Interviewer: The surface this minibinder covers on cyclic di-AMP receptor A is a largely hydrophobic stretch of strands and their neighboring loops.

The target sequence is: MKLIVAVVQDQDSNRLLKTLTDHNFRVTKLATTGGFLKSGNTTFMIGVEDIRVNKALSLIKENGQKRDQMIAPVSPMGGNADSYVPYPVEVEVGGATVFVLPVDEFHQF

The starting binder, 80 residues long, is: HRNYTEKEAKELALAAIKKHGSAVQNGEFSDRAVRELSADLAFIERVAKEGGYTSPEMKLNIYVLRTFLKHMKKKNAELQ

In silico complex, binder last:
């Protein structure tokens, strides 16, 4: 038995949740703690039998995949000017942080 | 001197998992990030120990936080 802890960007969270539940995984979505203006990430806890771990990881990868994009620098207004990065900049968008933890049992309440 | 129920201790642990999971996902591996997670984990472990809270769910939540801390410390060391 494994626990998968997956942290994804909010924009990917609904698609990932639907895909995991459609494949009959036991998924707990932790509500975002919600900064008003800076929501960003959703955490899933997925209890899974060892034989199904690779399937779950594949679905997470397909739905939360990191990807690099070239982005023009933006100038923040309002006094936060730590640095402007020269153009072009490669910035990673999307992505999932995934931990696979061995557990003796998993309970969902 | 506050007394926490097991439900409150679980809620503290889940809130810390959300907070620090987001920090890990966002690449926040500074000394401050490590200290904040370490302090939150130490507090939650103390609450669980003092209350005798040994449920599987409470142990699992602490395990998740320890995993985040180990990862964050590894990434912090790579920045140095």
């Amino acid at each position: 038995m494994k626990l998968i802890v997956a942290v994804v960007q909010d924009q990917d969270s609904n698609r990932l949740l639907k895909t995991l539940t459609d494949h009959n995984f036991r998924v707990t979505k932790l509500a975002t703690t919600g900064g008003f203006l800076k929501s960003g990430n959703t955490t899933f806890m997925i209890g899974v039998e060892d034989i199904r771990v690779n399937k779950a990881l594949s679905l997470i990868k397909e739905n939360g995949q990191k990807r690099d994009q070239m982005i023009a620098p933006v100038s923040p207004m309002g006094g936060n000017a730590d640095s402007y990065v020269p153009y072009p900049v490669e910035v990673e968008v999307g992505g999932a942080t995934v931990f696979v933890l061995p557990v003796d049992e998993f309970h969902q309440f | 001197h506050r007394n926490y129920t097991e439900k409150e201790a679980k809620e503290l642990a889940l809130a810390a998992i959300k907070k620090h999971g987001s920090a890990v996902q966002n690449g926040e591996f500074s000394d401050r990030a490590v200290r904040e997670l370490s302090a939150d984990l130490a507090f939650i472990e103390r609450v669980a120990k003092e209350g005798g809270y040994t449920s599987p769910e409470m142990k699992l939540n602490i395990y998740v936080l320890r995993t985040f801390l180990k990862h964050m410390k590894k990434k912090n060391a790579e920045l140095q």

How do they meet?

Designer: Binder helix 1 lies against target L30, N41, V7 and T97, while helix 3 covers target L3, V5, F99 and L101. Every structure and effect on binding here comes from computation, not experiment. Each trial is compared with the baseline, the best design so far.

Interviewer: Does binding rise after G21K with Y63E?

Designer: No, predicted binding falls sharply. Binder G21 grazes target V7, and binder Y63 rests on target L101 and V103. The variant has no reliable placement. Both substitutions bring charge to nonpolar surface, and either could be responsible.

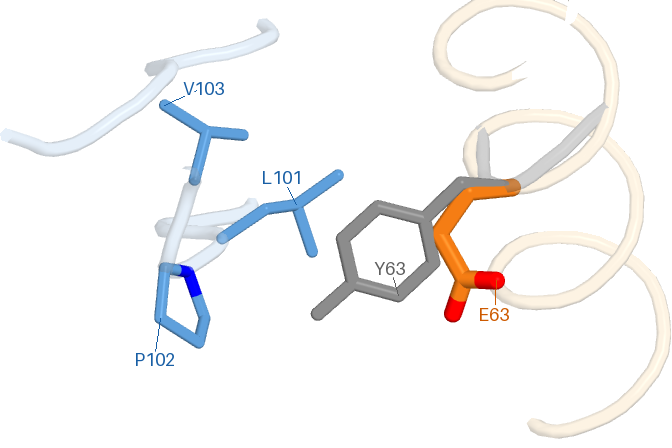
Y63E is overlaid on the baseline pose, with the old side chain gray, the new one orange, and target L101, P102 and V103 blue. These views use one predicted model apiece and draw its polar contacts as dashes; the text goes by what most predictions agree on, which may be fewer bonds.

Interviewer: Give me a call on V64Y: keep, cut, or indifferent?

Designer: Cut; modelled binding is far worse. Binder V64 nestles against target V5 and M45. The variant's contacts are uncertain, but a tyrosine ring probably needs more room than this spot offers.

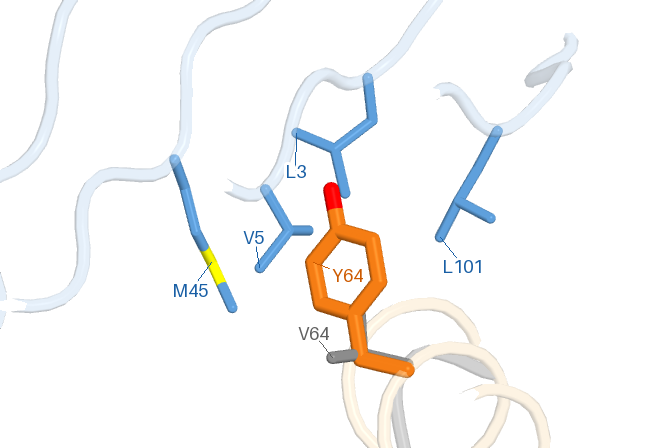
V64Y is overlaid on the baseline pose near target L3, V5, M45 and L101.

Interviewer: Would Q25D be preferred over the baseline?

Designer: No, the baseline is predicted to bind better. Binder Q25 touches target V7 and N41 and hydrogen-bonds to the backbone of target G95 and T97, plus the T97 side chain. No dependable pose emerges for aspartate, which is shorter, charged and lacks glutamine's hydrogen-bond donor, so it may not sustain that network.

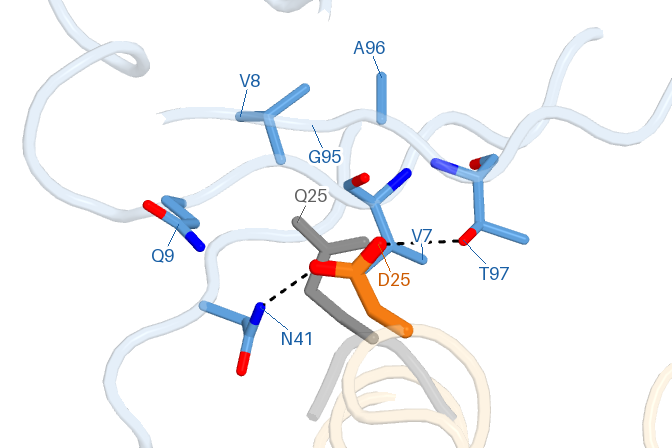
Q25D is shown beside target V7, N41, G95 and T97.

Interviewer: Does T67Y increase binding?

Designer: No, computed binding drops steeply. Binder T67 sits against target F99 and L101. The variant cannot be placed with confidence, though a much larger side chain could plausibly hold helix 3 off the strand.

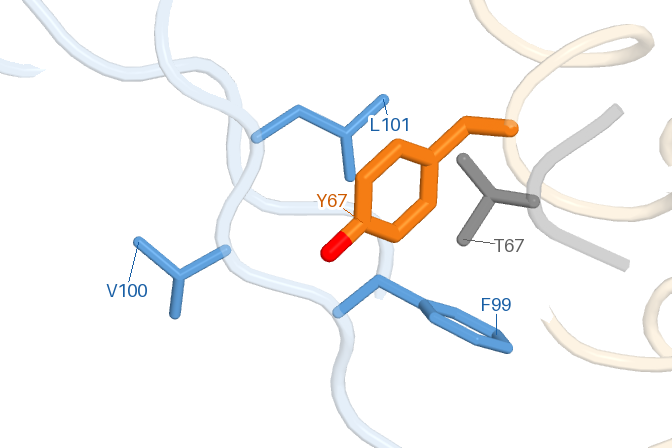
T67Y is shown with target F99, V100 and L101.

Interviewer: What is your call on I17L with L60F?

Designer: Cut; predicted binding worsens. Binder L17 retains the contact with target L30 and adds M45. At binder position 60, phenylalanine leaves target L3 and F106 for V103. That lost packing may be the cost, but the trial does not separate the substitutions.

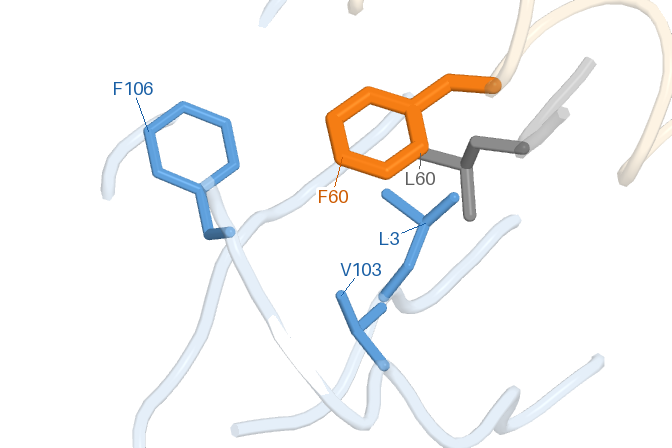
L60F is shown among target L3, V103 and F106.

Interviewer: Would F68L engage the target better than the baseline?

Designer: No, the baseline has the better expected binding. Binder F68 lies against target V5 and F99. Leucine is still hydrophobic, so the ring's reach or flat shape may matter, although the variant's pose is unresolved.

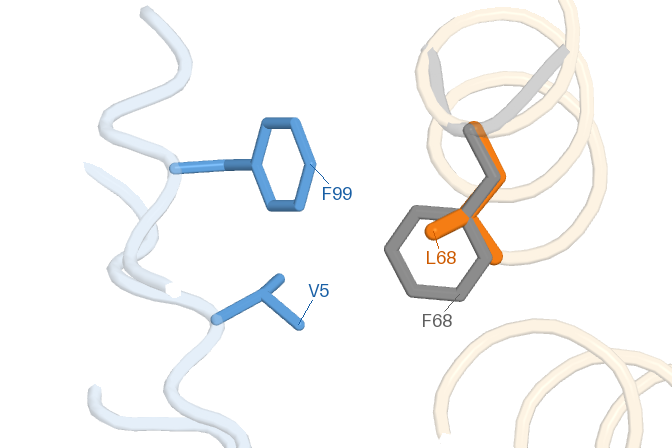
F68L is overlaid on the baseline pose beside target V5 and F99.

Interviewer: Does binding rise after G21M?

Designer: No, it is predicted to fall a long way, and no trustworthy pose results. Having no side chain, glycine probably lets helix 1 approach target V7 closely, where even an uncharged replacement could get in the way.

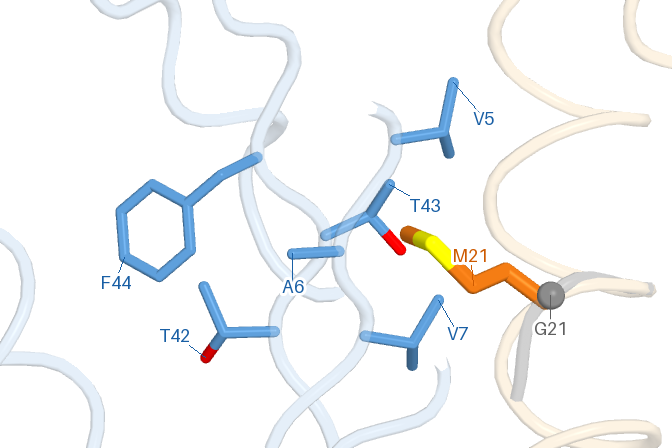
G21M is overlaid on the baseline pose near target V5, V7 and T43.

Interviewer: Keep, cut, or indifferent on L60H?

Designer: Cut; modelled binding weakens. Histidine's contacts are unclear, but its polar ring likely suits target L3 and F106 less than leucine does. Given the phenylalanine variant, shape may matter too.

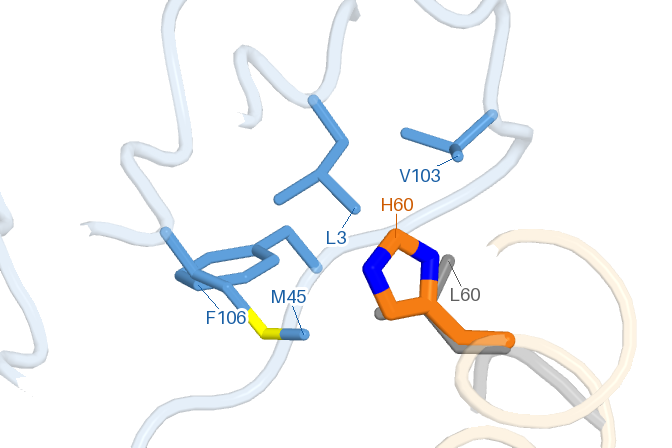
L60H is overlaid on the baseline pose among target L3, M45, V103 and F106.

Interviewer: Would G21Q with Q25S be preferred?

Designer: No, the baseline is computed to bind better. The variant's position is uncertain. Glutamine may crowd the approach to target V7, and serine may be too short to reach target T97, but neither effect is isolated.

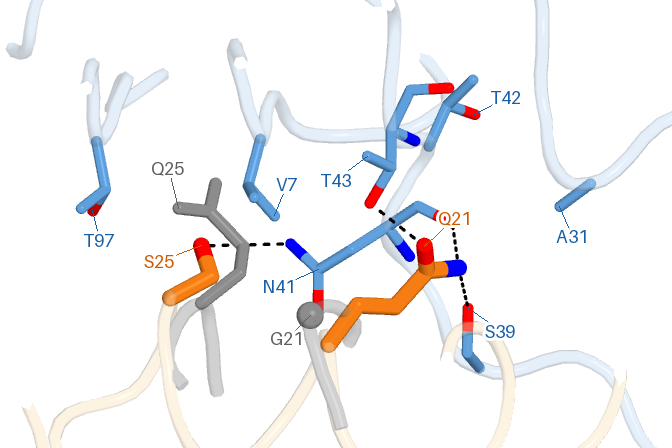
G21Q and Q25S are shown near target V7, N41, T43 and T97.

Interviewer: Does A15S raise binding?

Designer: Yes, predicted binding rises, and A15S enters the baseline. Neither alanine nor serine makes a steady target contact from this helix 1 position, so the contacts do not explain the gain.

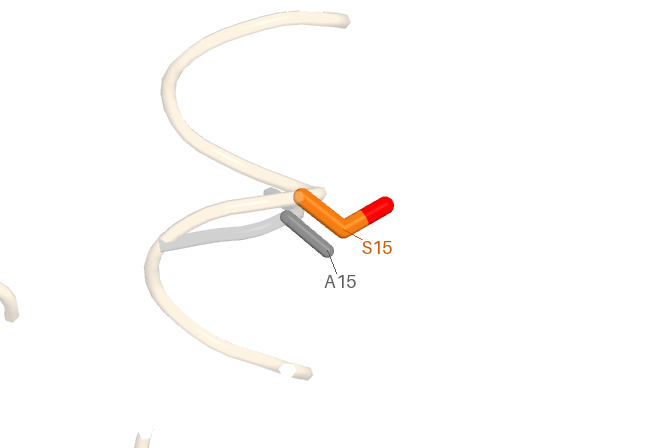
A15S is shown with no target residue close enough to draw.

Interviewer: Give me a call on V24I with Q25H.

Designer: Keep; expected binding improves, and both carry forward. Binder I24 stays on target F99, with a larger hydrophobic side chain. Binder H25 retains packing with target V7 and A96 and a hydrogen bond to T97, which it now also rests against. It gives up glutamine's backbone bonds and contact with target N41. Snugger packing may compensate, but neither substitution can take the credit alone.

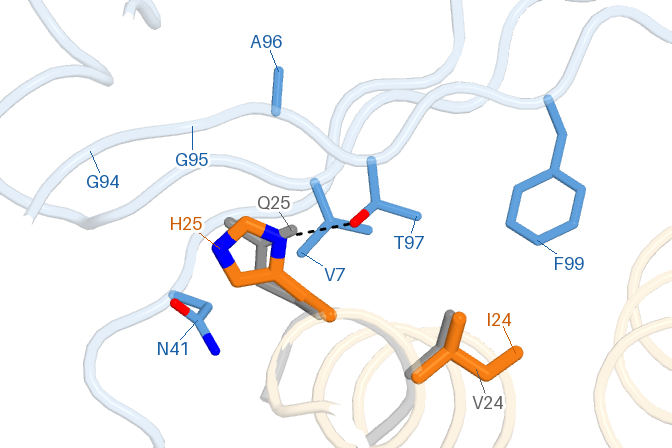
V24I and Q25H are shown with target V7, A96, T97 and F99.

Interviewer: Would S22L be preferred over this baseline?

Designer: No, the baseline is predicted to bind far better. Binder S22 hydrogen-bonds to target N41, whereas leucine only leans on it. Binder N26 also loses its bond to that asparagine, and binder T67 leaves target F99. Binder H25 gains a bond to target N41 and binder P56 meets target H107, but these apparently cannot replace what is lost.

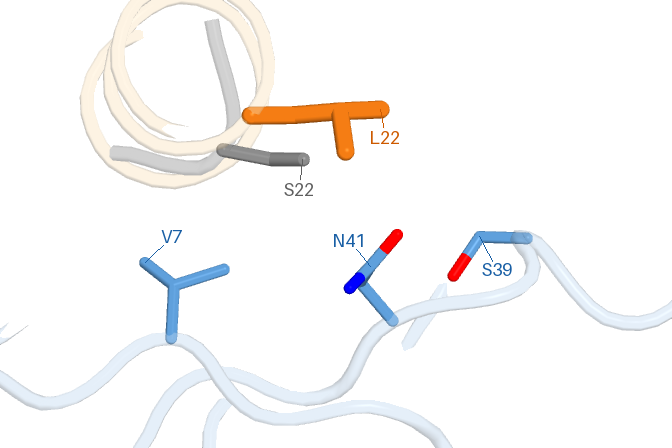
S22L is shown beside target V7, S39 and N41.

Interviewer: Does binding rise after K18A?

Designer: Yes, modelled binding rises, so K18A joins the baseline. On helix 1, lysine hydrogen-bonds to target T32, while alanine just brushes target L30, A31, T32 and T43. Perhaps confining a long, charged side chain there costs more than its bond returns.

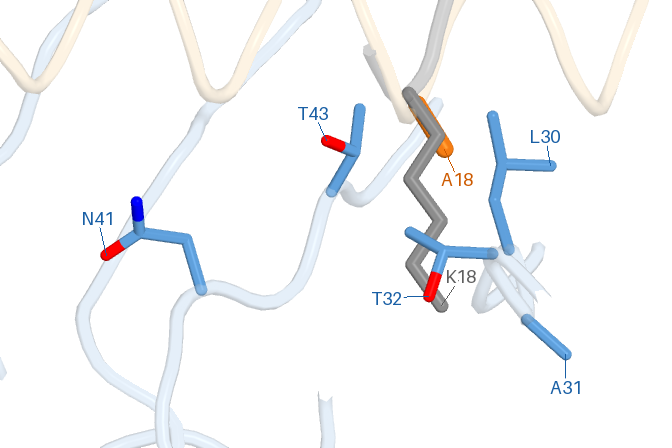
K18A is shown near target L30, A31, T32 and T43.

Interviewer: Keep, cut, or indifferent on L14E with S15T?

Designer: Indifferent; computed binding is about level, and the baseline stays. Binder E14 rests on target L30 as leucine does, presumably through its nonpolar stem. Binder position 15 loses the faint touch on target T32 and T33 seen in the current baseline, while binder L60 picks up target M45.

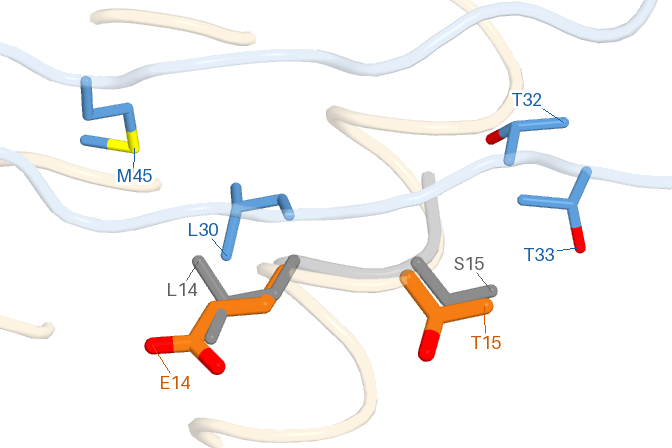
L14E and S15T are shown with target L30, T32, T33 and M45.

Interviewer: Would Y63L be preferred?

Designer: No; neither design is predicted to bind appreciably better, so tyrosine stays. Leucine keeps the contact with target L101 but loses V103 and a hydrogen bond to the target P102 backbone, suggesting those add little.

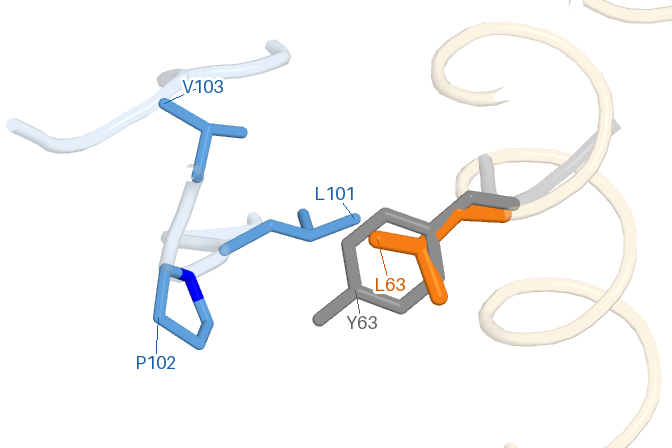
Y63L is shown beside target L101, P102 and V103.

Interviewer: Does binding rise after Y63I?

Designer: No, expected binding stays roughly flat, and the baseline is unchanged. Isoleucine only skims target L101 and loses tyrosine's other contacts, so close packing here seems dispensable. Whether the position also accepts charge remains open, since Y63E comes paired with G21K.

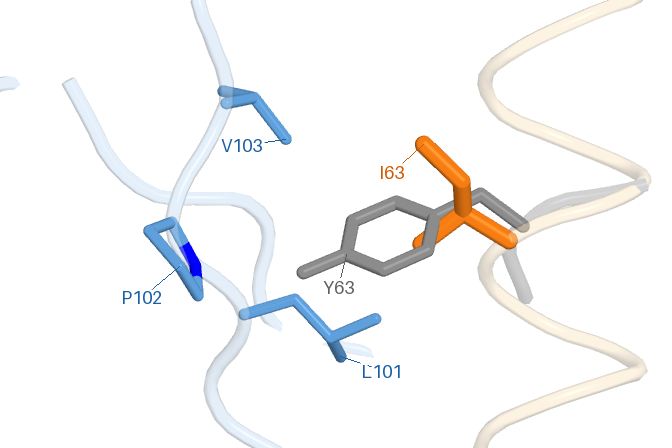
Y63I is shown with target L101, P102 and V103.

Interviewer: Which design ranks best overall?

Designer: The one carrying A15S, K18A, V24I and Q25H. It is predicted to bind far better than the start, with a confidently modelled interface.

Its sequence is: HRNYTEKEAKELALSAIAKHGSAIHNGEFSDRAVRELSADLAFIERVAKEGGYTSPEMKLNIYVLRTFLKHMKKKNAELQ

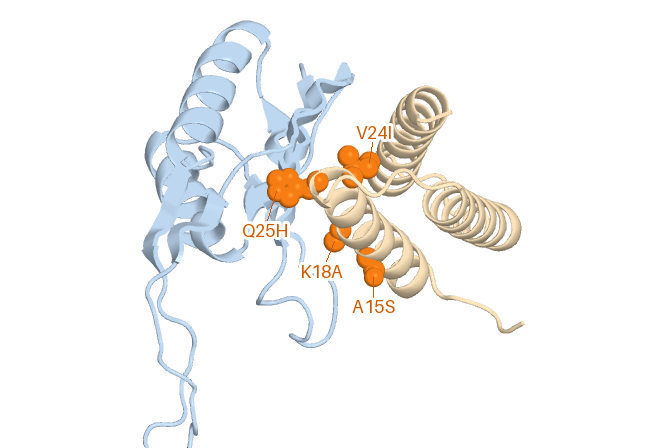
The whole final complex shows the target in pale blue and the binder in pale orange, with side chains that differ from the start as orange spheres.

Interviewer: What does this target want from a binder?

Designer: On helix 3, the predictions favor packing matched to the available space: leucine at 60 against target L3 and F106, compact residues at 64 and 67 over target V5, F99 and L101, and phenylalanine at 68 spanning target V5 and F99. Binder position 63 accepts tyrosine, leucine or isoleucine.

On helix 1, they favor alanine at 18, glycine at 21 and, for unclear reasons, serine over alanine at 15. Binder S22 and N26 supply hydrogen bonds to target N41, and the binder pair I24 and H25 covers target F99, V7 and T97.

On the binder, they argue against long side chains at 21, leucine at 22, aspartate at 25, histidine and possibly phenylalanine at 60, bulky tyrosine at 64 or 67, and trading the ring at 68 for leucine.